Reading a minibinder interface one mutation at a time

A lone tryptophan sits on a beta strand of this target, an LLM class flavin-dependent oxidoreductase from Burkholderia, in a site made of strands, helical surface and loops. The binder was a 66-residue miniprotein. All structures and outcomes here are model-based predictions, with no experiment behind them.

Target sequence: MTRPFRLGVLTRVYAPDASPRVLHDTLALIDTAEALGFDSAWVAQHHFGSETGRLPSPLVLLAAAARRTRRIALGTGVIVLPLESVLRVAEDAAVLDALADGRLQLGVGAGFEPDVFAAFGRDFAARAALQADALASFPRPRYGR

Starting binder: GLVFDEGDLQIYTEEIDDDDDDDDDFKKIRYKIRYKDDGDITFYIIDLDVPSSIMDSIELFAELID

In silico complex, binder last:
Amino acid sequence: MTRPFRLGVLTRVYAPDASPRVLHDTLALIDTAEALGFDSAWVAQHHFGSETGRLPSPLVLLAAAARRTRRIALGTGVIVLPLESVLRVAEDAAVLDALADGRLQLGVGAGFEPDVFAAFGRDFAARAALQADALASFPRPRYGR
Amino acid sequence: GLVFDEGDLQIYTEEIDDDDDDDDDFKKIRYKIRYKDDGDITFYIIDLDVPSSIMDSIELFAELID
Repeated sequence: MTRPFRLGVLTRVYAPDASPRVLHDTLALIDTAEALGFDSAWVAQHHFGSETGRLPSPLVLLAAAARRTRRIALGTGVIVLPLESVLRVAEDAAVLDALADGRLQLGVGAGFEPDVFAAFGRDFAARAALQADALASFPRPRYGR
Repeated sequence: GLVFDEGDLQIYTEEIDDDDDDDDDFKKIRYKIRYKDDGDITFYIIDLDVPSSIMDSIELFAELID
């Protein structure tokens, strides 16, 4: 089927209850999206049972998705980089991308939740600078184009 | 309704009333992708089975291929 656009789905990985069901349902969504010819599926990152989303470790979930899919690009939209160890993100992303045969698309952002920054001991007002510093230290060219 | 709008691409949603779906774990959502090319309009239809628990947490988007 030839269409003039790429099609993607993004999920915040949110459900009202605290059940692990949301993780399984997200994997099922990604399977279905691949079967329907979606080009990419993306998961967000949130901490502490946020009412915006339930998934703190998107690379862990996407590793499971990589084992169940063959063609769909798997993306983070987005990892809140100021809250991470940059080297650890780079190492985990490399392993995931290898397991996914190059399908990982690593999206990063500065974040929007001041209470989460406080819990991590990070300055919310400085988040753009923290992200810029993290990007400058990210190993290159680990993921090329 | 309209859920994505970027230039020559729009995506609309509608819920499909499937009374024979006793599977409360999934909802079927129809996505209509409208593509405008030099005055011509083409619609692409995708019916996605979405787990009910995460239905309100998903968004679709599209990007033209050069």

The binder's fifth strand ran alongside the target's Arg6 to Leu10, joined by backbone hydrogen bonds. Its fourth strand and the following loop covered target Phe5, Phe38 and the helix bearing Leu29. Each candidate was built on, and compared with, the best design so far.

The first candidate was F61Y, and its predicted affinity sank far below the starting design's. Binder Phe61, on the fifth strand, had rested against target Gly8, Val9 and Trp42. Tyrosine kept the backbone bond to Gly8 but lost that packing, suggesting that its polar hydroxyl was hard to accommodate.

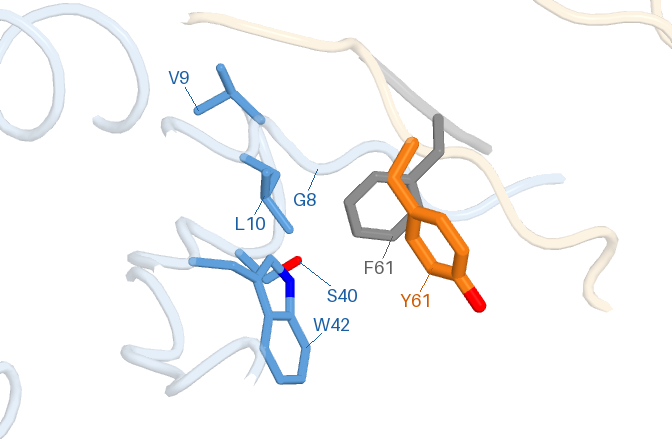
F61Y near target Gly8, Val9 and Trp42, with the old side chain gray, the new one orange and target residues blue. Here and below, any dashes link polar atoms that lie close in one sampled model; only those that persist from model to model count as bonds in the text.

With E63W present, the binder's hold was predicted to loosen. Further along that strand, tryptophan kept the backbone bond to target Arg6 and added side-chain contact with it. Losing a negative charge near arginine, or adding bulk, may have outweighed the extra contact.

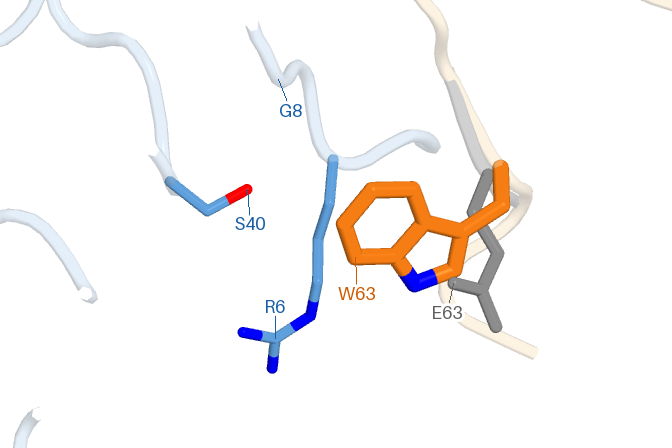
E63W beside target Arg6, Gly8 and Ser40.

Taken together, D25I, L48V and E63K appeared to disfavor binding strongly in the model. No reliable bound arrangement emerged. Binder Asp25, in a loop, had only grazed target Arg21, while binder Leu48, on the fourth strand, had reached target Leu29, Thr32 and Leu36. Shortening that leucine or putting lysine near target Arg6 could have hurt, but the effects were inseparable.

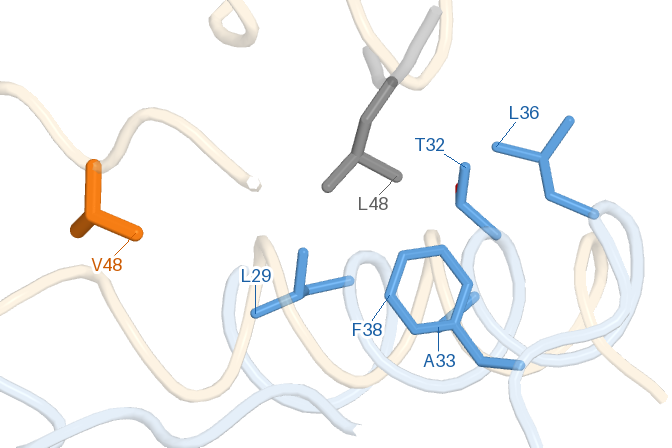
L48V, overlaid on the earlier design's pose, with target Leu29, Thr32 and Leu36.

As for E59I, predicted binding suffered badly. Like the glutamate it replaced on the fifth strand, isoleucine bonded to the backbone of target Leu10, and it also leaned on that residue. The contacts did not explain the drop.

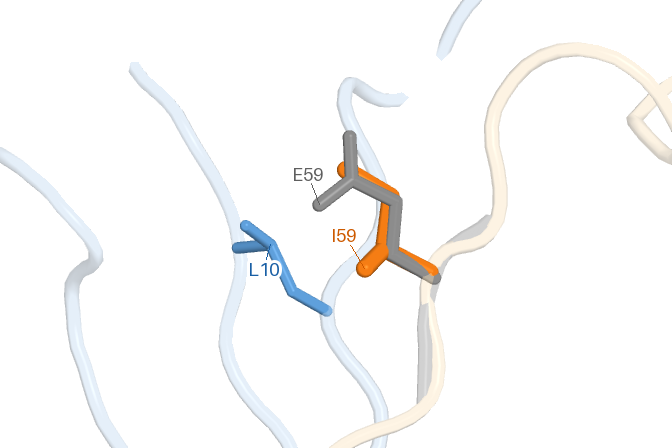
E59I next to target Leu10.

Y44V, checked in silico, looked like a major downgrade. Binder Tyr44, on the fourth strand, had spanned target Arg3, Pro4 and Phe5, and with valine the complex could not be modelled convincingly. Aromatic rings fit well against proline and phenylalanine, and valine was probably too small to substitute.

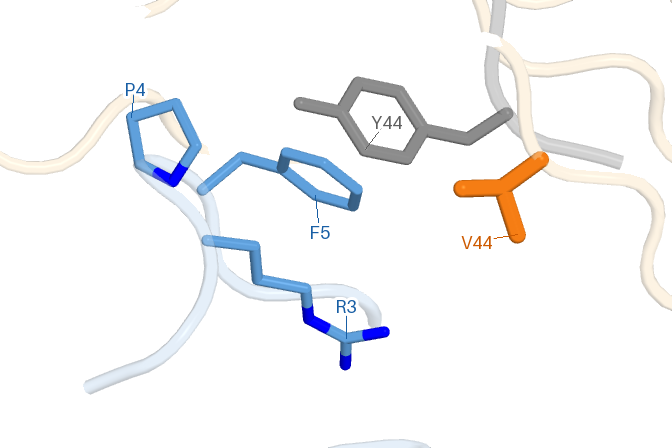
Y44V with target Arg3, Pro4 and Phe5.

What I54Y, A62F and L64W did, basically, was reduce predicted binding sharply. The binder's loop residue Ile54 had lain against target Asp25 and Leu29. On its fifth strand, Ala62 had met target Phe5, and Leu64 had brushed target Pro4 and Phe5. The binder's placement became uncertain, perhaps because the new rings crowded the interface.

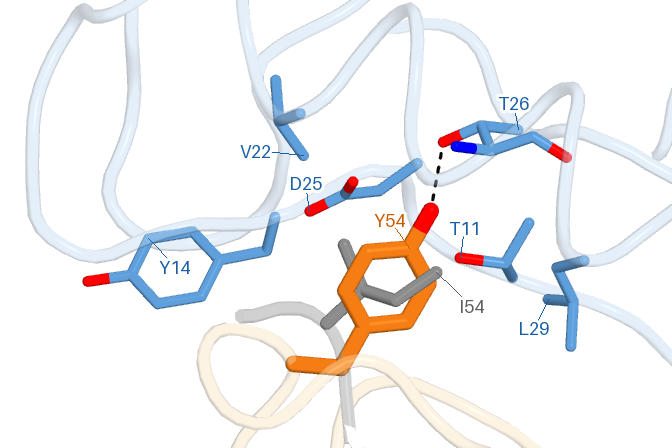
I54Y near target Tyr14, Asp25 and Leu29.

The E59A variant's predicted affinity stayed about level with the best design so far, still the original. The backbone bond to target Leu10 survived, so the glutamate side chain seemed dispensable. Alanine was not carried forward.

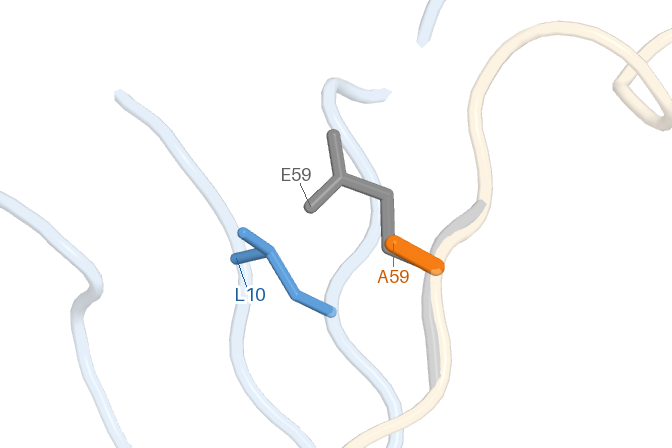
E59A next to target Leu10.

Given I33T, D47G and D56I, the binder's grip was expected to loosen greatly. Binder Ile33, on the third strand, had contacted target Phe5 and Leu7. Binder Asp47 had skimmed target Leu36, and binder Asp56 had made a backbone hydrogen bond to target Arg12. No dependable pose remained. Polarity in an oily patch and glycine in a strand were both plausible costs.

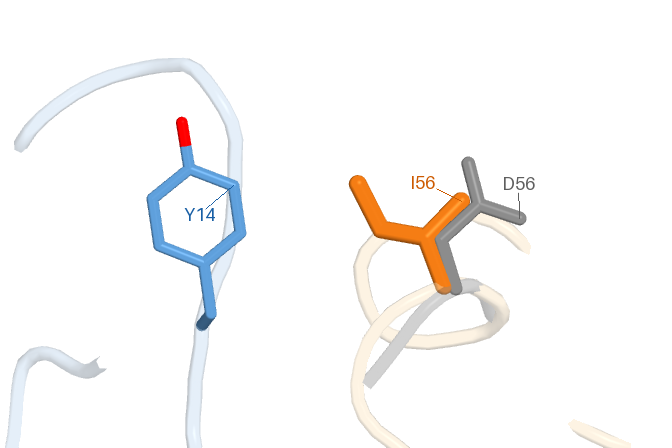
D56I near target Tyr14.

As a set, L9V, I54S and E63L appeared to weaken modelled binding. Valine at binder position 9, on the second strand, no longer reached target Phe5. Binder Ser54 traded packing against target Asp25 and Leu29 for a hydrogen bond to the target's Tyr14 backbone, and binder Leu63 kept the strand pairing. Binder Ser53 and Ser57 lost their bonds to target Asp25 and Thr11, and new contacts from binder Phe26 and Ile58 apparently did not compensate.

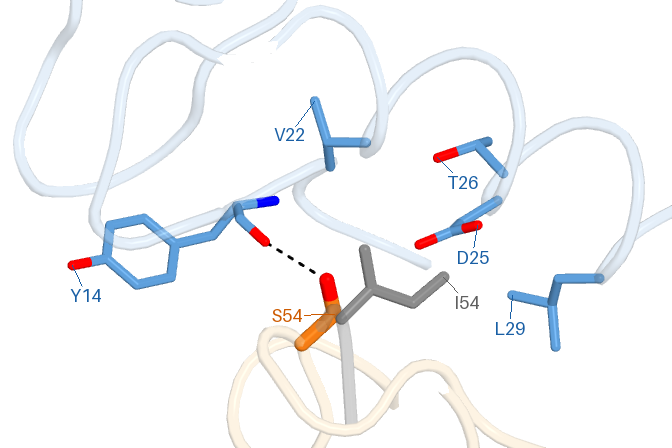
I54S among target Tyr14, Asp25 and Leu29.

On the matter of I54G, F61L and E63Q, computed binding suffered. Glycine gave up the target helix and only grazed target Tyr14. Binder Leu61 still met target Gly8 and Trp42, exchanging Val9 for Leu10, and binder Gln63 kept its backbone bond. Hydrogen bonds to target Asp25 and Arg12 disappeared, so a more flexible loop may have contributed.

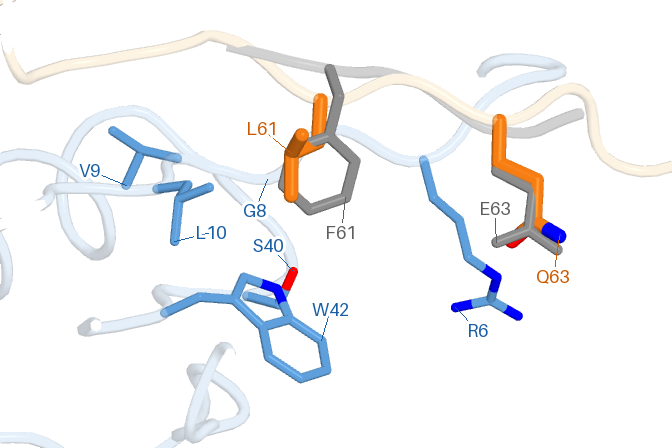
F61L and E63Q with target Arg6, Gly8, Leu10 and Trp42.

Checked computationally, L60A looked like a severe downgrade. Binder Leu60, on the fifth strand, had nestled against target Val9 and Phe38. Alanine gave no trustworthy complex, probably because a methyl group left that hydrophobic space underfilled.

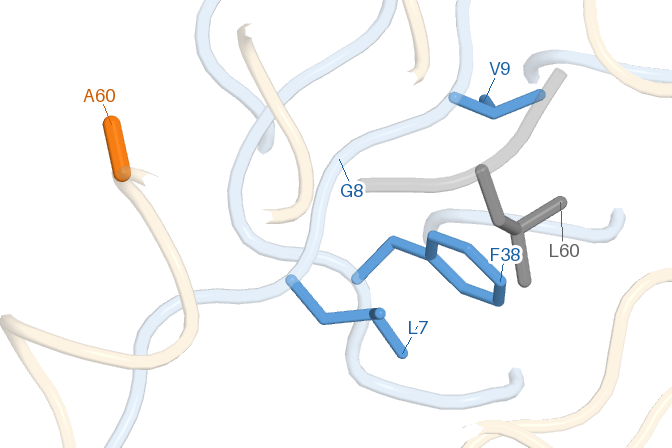
L60A, overlaid on the earlier design's pose, with target Leu7, Val9 and Phe38.

What L60V did was boost predicted binding. Valine kept target Val9 and Phe38 and added Leu7, which binder Ile33 released. Binder Leu48 shifted from target Thr32 and Leu36 toward Ala33, while binder Asp49 gained a backbone hydrogen bond to target Thr32. Valine favors strands, and it may have filled the space while letting the binder settle better. This became the best design so far.

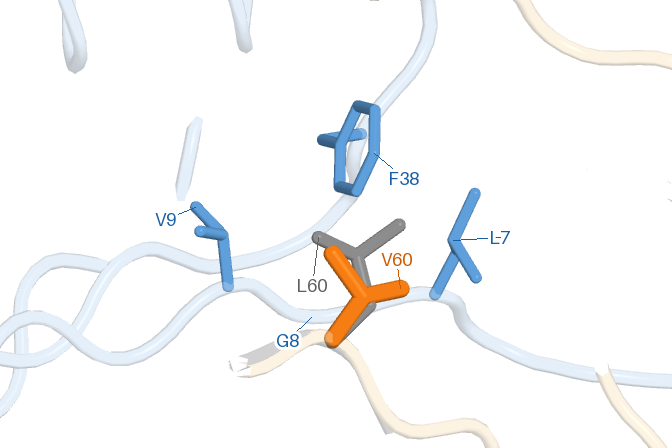
L60V with target Leu7, Val9 and Phe38.

The variant with T13A, I54L and E63T had a predicted affinity above that of the L60V design. Binder position 13, on the second strand, made no lasting target contact either way. Binder Leu54 still covered target Asp25 and Leu29, binder Thr63 still paired with target Arg6, and binder Ser57 now bonded to target Thr11 through backbone. Leucine's shape or threonine's strand preference might have helped, but no mutation was tested alone. All three were carried forward.

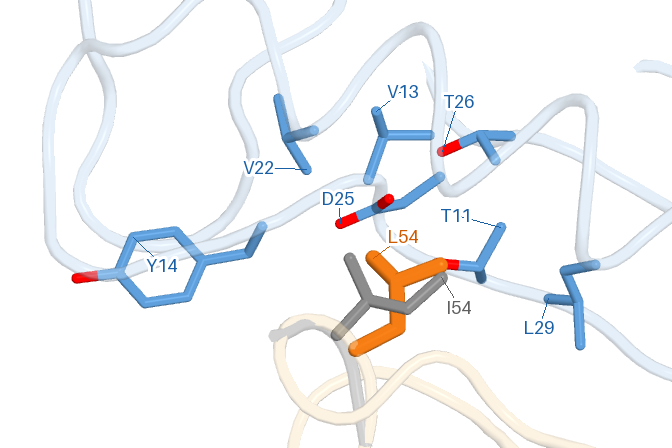
I54L near target Tyr14, Asp25 and Leu29.

With L48M in place, the binder's hold was expected to stay about the same. Methionine kept target Leu29 and Phe38 and exchanged Ala33 for Thr32 and Leu36, while binder Tyr31 and Ile46 left target Phe38. A flexible hydrophobic side chain seemed simply to redistribute the packing, and leucine was retained.

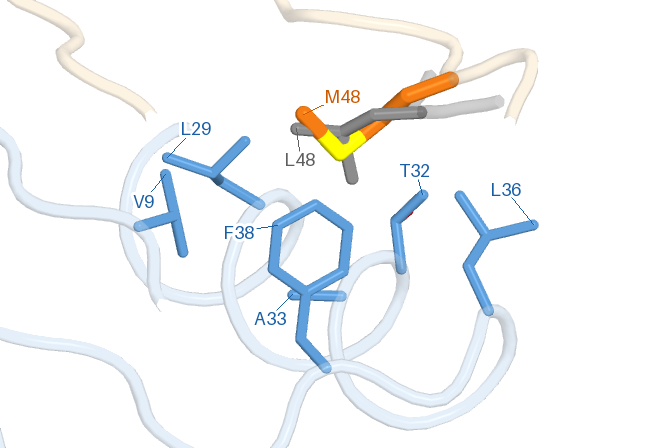
L48M with target Leu29, Thr32, Leu36 and Phe38.

In combination, L48E, D49T and V50L appeared strongly unfavorable for predicted binding. On the binder's fourth strand, Glu48 met only target Leu36, Thr49 lost the hydrogen bond and packing with target Thr32, and Leu50, like valine, merely brushed target Leu29. A charge in this hydrophobic patch was a likely problem, though it was not isolated.

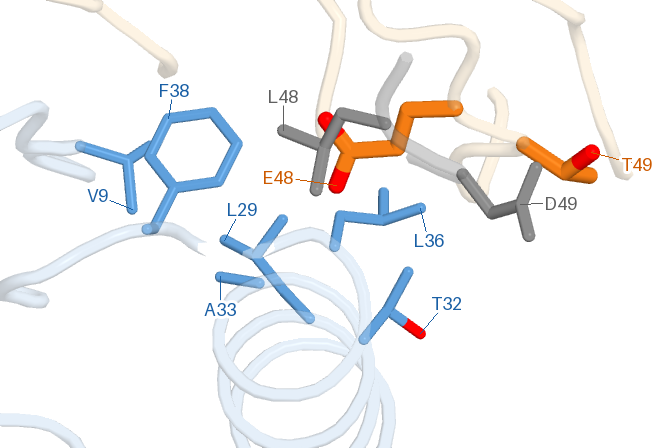
L48E and D49T with target Leu29, Thr32, Leu36 and Phe38.

As for E59T, modelled binding was essentially unaffected, and glutamate stayed. The backbone bond to target Leu10 persisted. Threonine is beta-branched like isoleucine, so branching alone could not account for the E59I result.

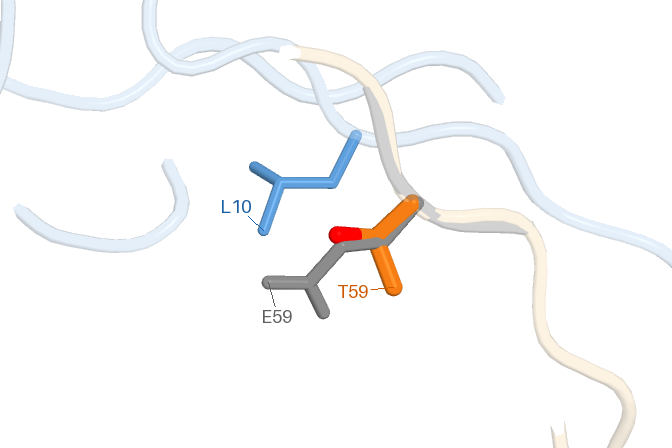
E59T next to target Leu10.

In silico, Y12T looked like a wash. Neither side chain at this spot on the binder's second strand engaged the target consistently, which fit the outcome. Tyrosine was kept.

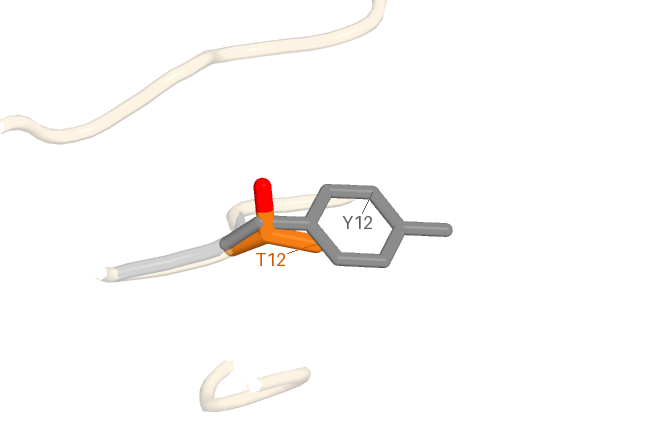
Y12T, with no target residue close enough to be drawn.

What I46V, L54T and S57D did was reduce predicted binding. Binder Val46, on the fourth strand, kept target Leu7 and Phe38, but binder Thr54 only skimmed target Asp25 and Leu29. Binder Asp57 formed a salt bridge with target Arg12, yet the loop lost hydrogen bonds to target Thr11 and Tyr14, along with binder Asp56's bond to Arg12. The charge pair apparently did not repay those losses.

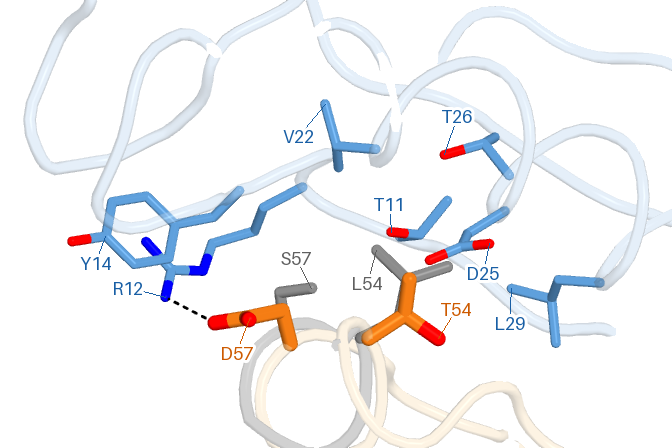
S57D and L54T with target Arg12, Tyr14, Asp25 and Leu29.

The I58Q variant's predicted affinity stayed about level with the best design so far. Glutamine, on the fifth strand, touched target Thr11 as isoleucine had, although binder Val60 lost target Leu7. The position seemed to tolerate polarity, but the mutation was not adopted.

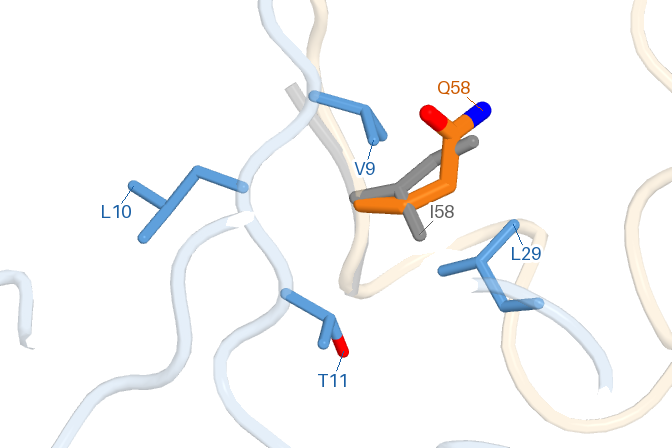
I58Q near target Val9, Thr11 and Leu29.

The best design overall carried T13A, I54L, L60V and E63T. It was predicted to bind far better than the start, with a confidently modelled interface.

Final binder: GLVFDEGDLQIYAEEIDDDDDDDDDFKKIRYKIRYKDDGDITFYIIDLDVPSSLMDSIEVFATLID

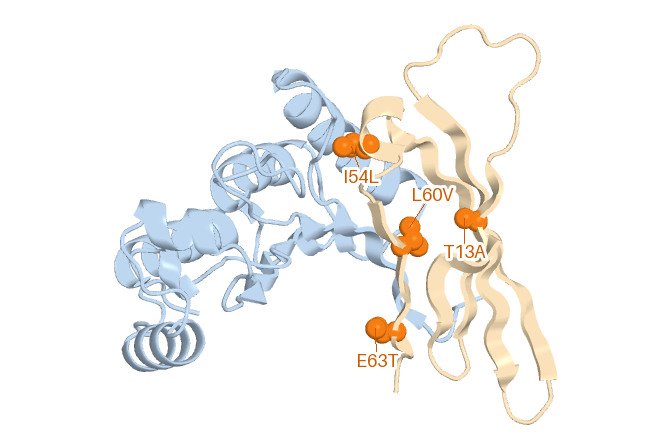
The final complex, target pale blue and binder pale orange, with side chains that differ from the start as orange spheres.

For this target, the predictions favor a binder strand whose positions 59, 61, 63 and 65 pair with the backbone of target Leu10, Gly8, Arg6 and Pro4. On the binder, they favor valine at 60 against target Leu7, Val9 and Phe38, phenylalanine at 61 against target Trp42, and tyrosine at 44 over target Pro4 and Phe5. Leucine or methionine suits binder position 48 against the target helix. With less certainty, they favor leucine at 54, serine at 57 for hydrogen bonds around target Arg12, and threonine at 63. Binder positions 12 and 58 look more forgiving.

The predictions argue against alanine at binder position 60, valine at 44, tyrosine at 61, isoleucine at 59 and tryptophan at 63. Charge at 48 and small or polar residues at 54 also look risky, though those were only tried alongside other mutations.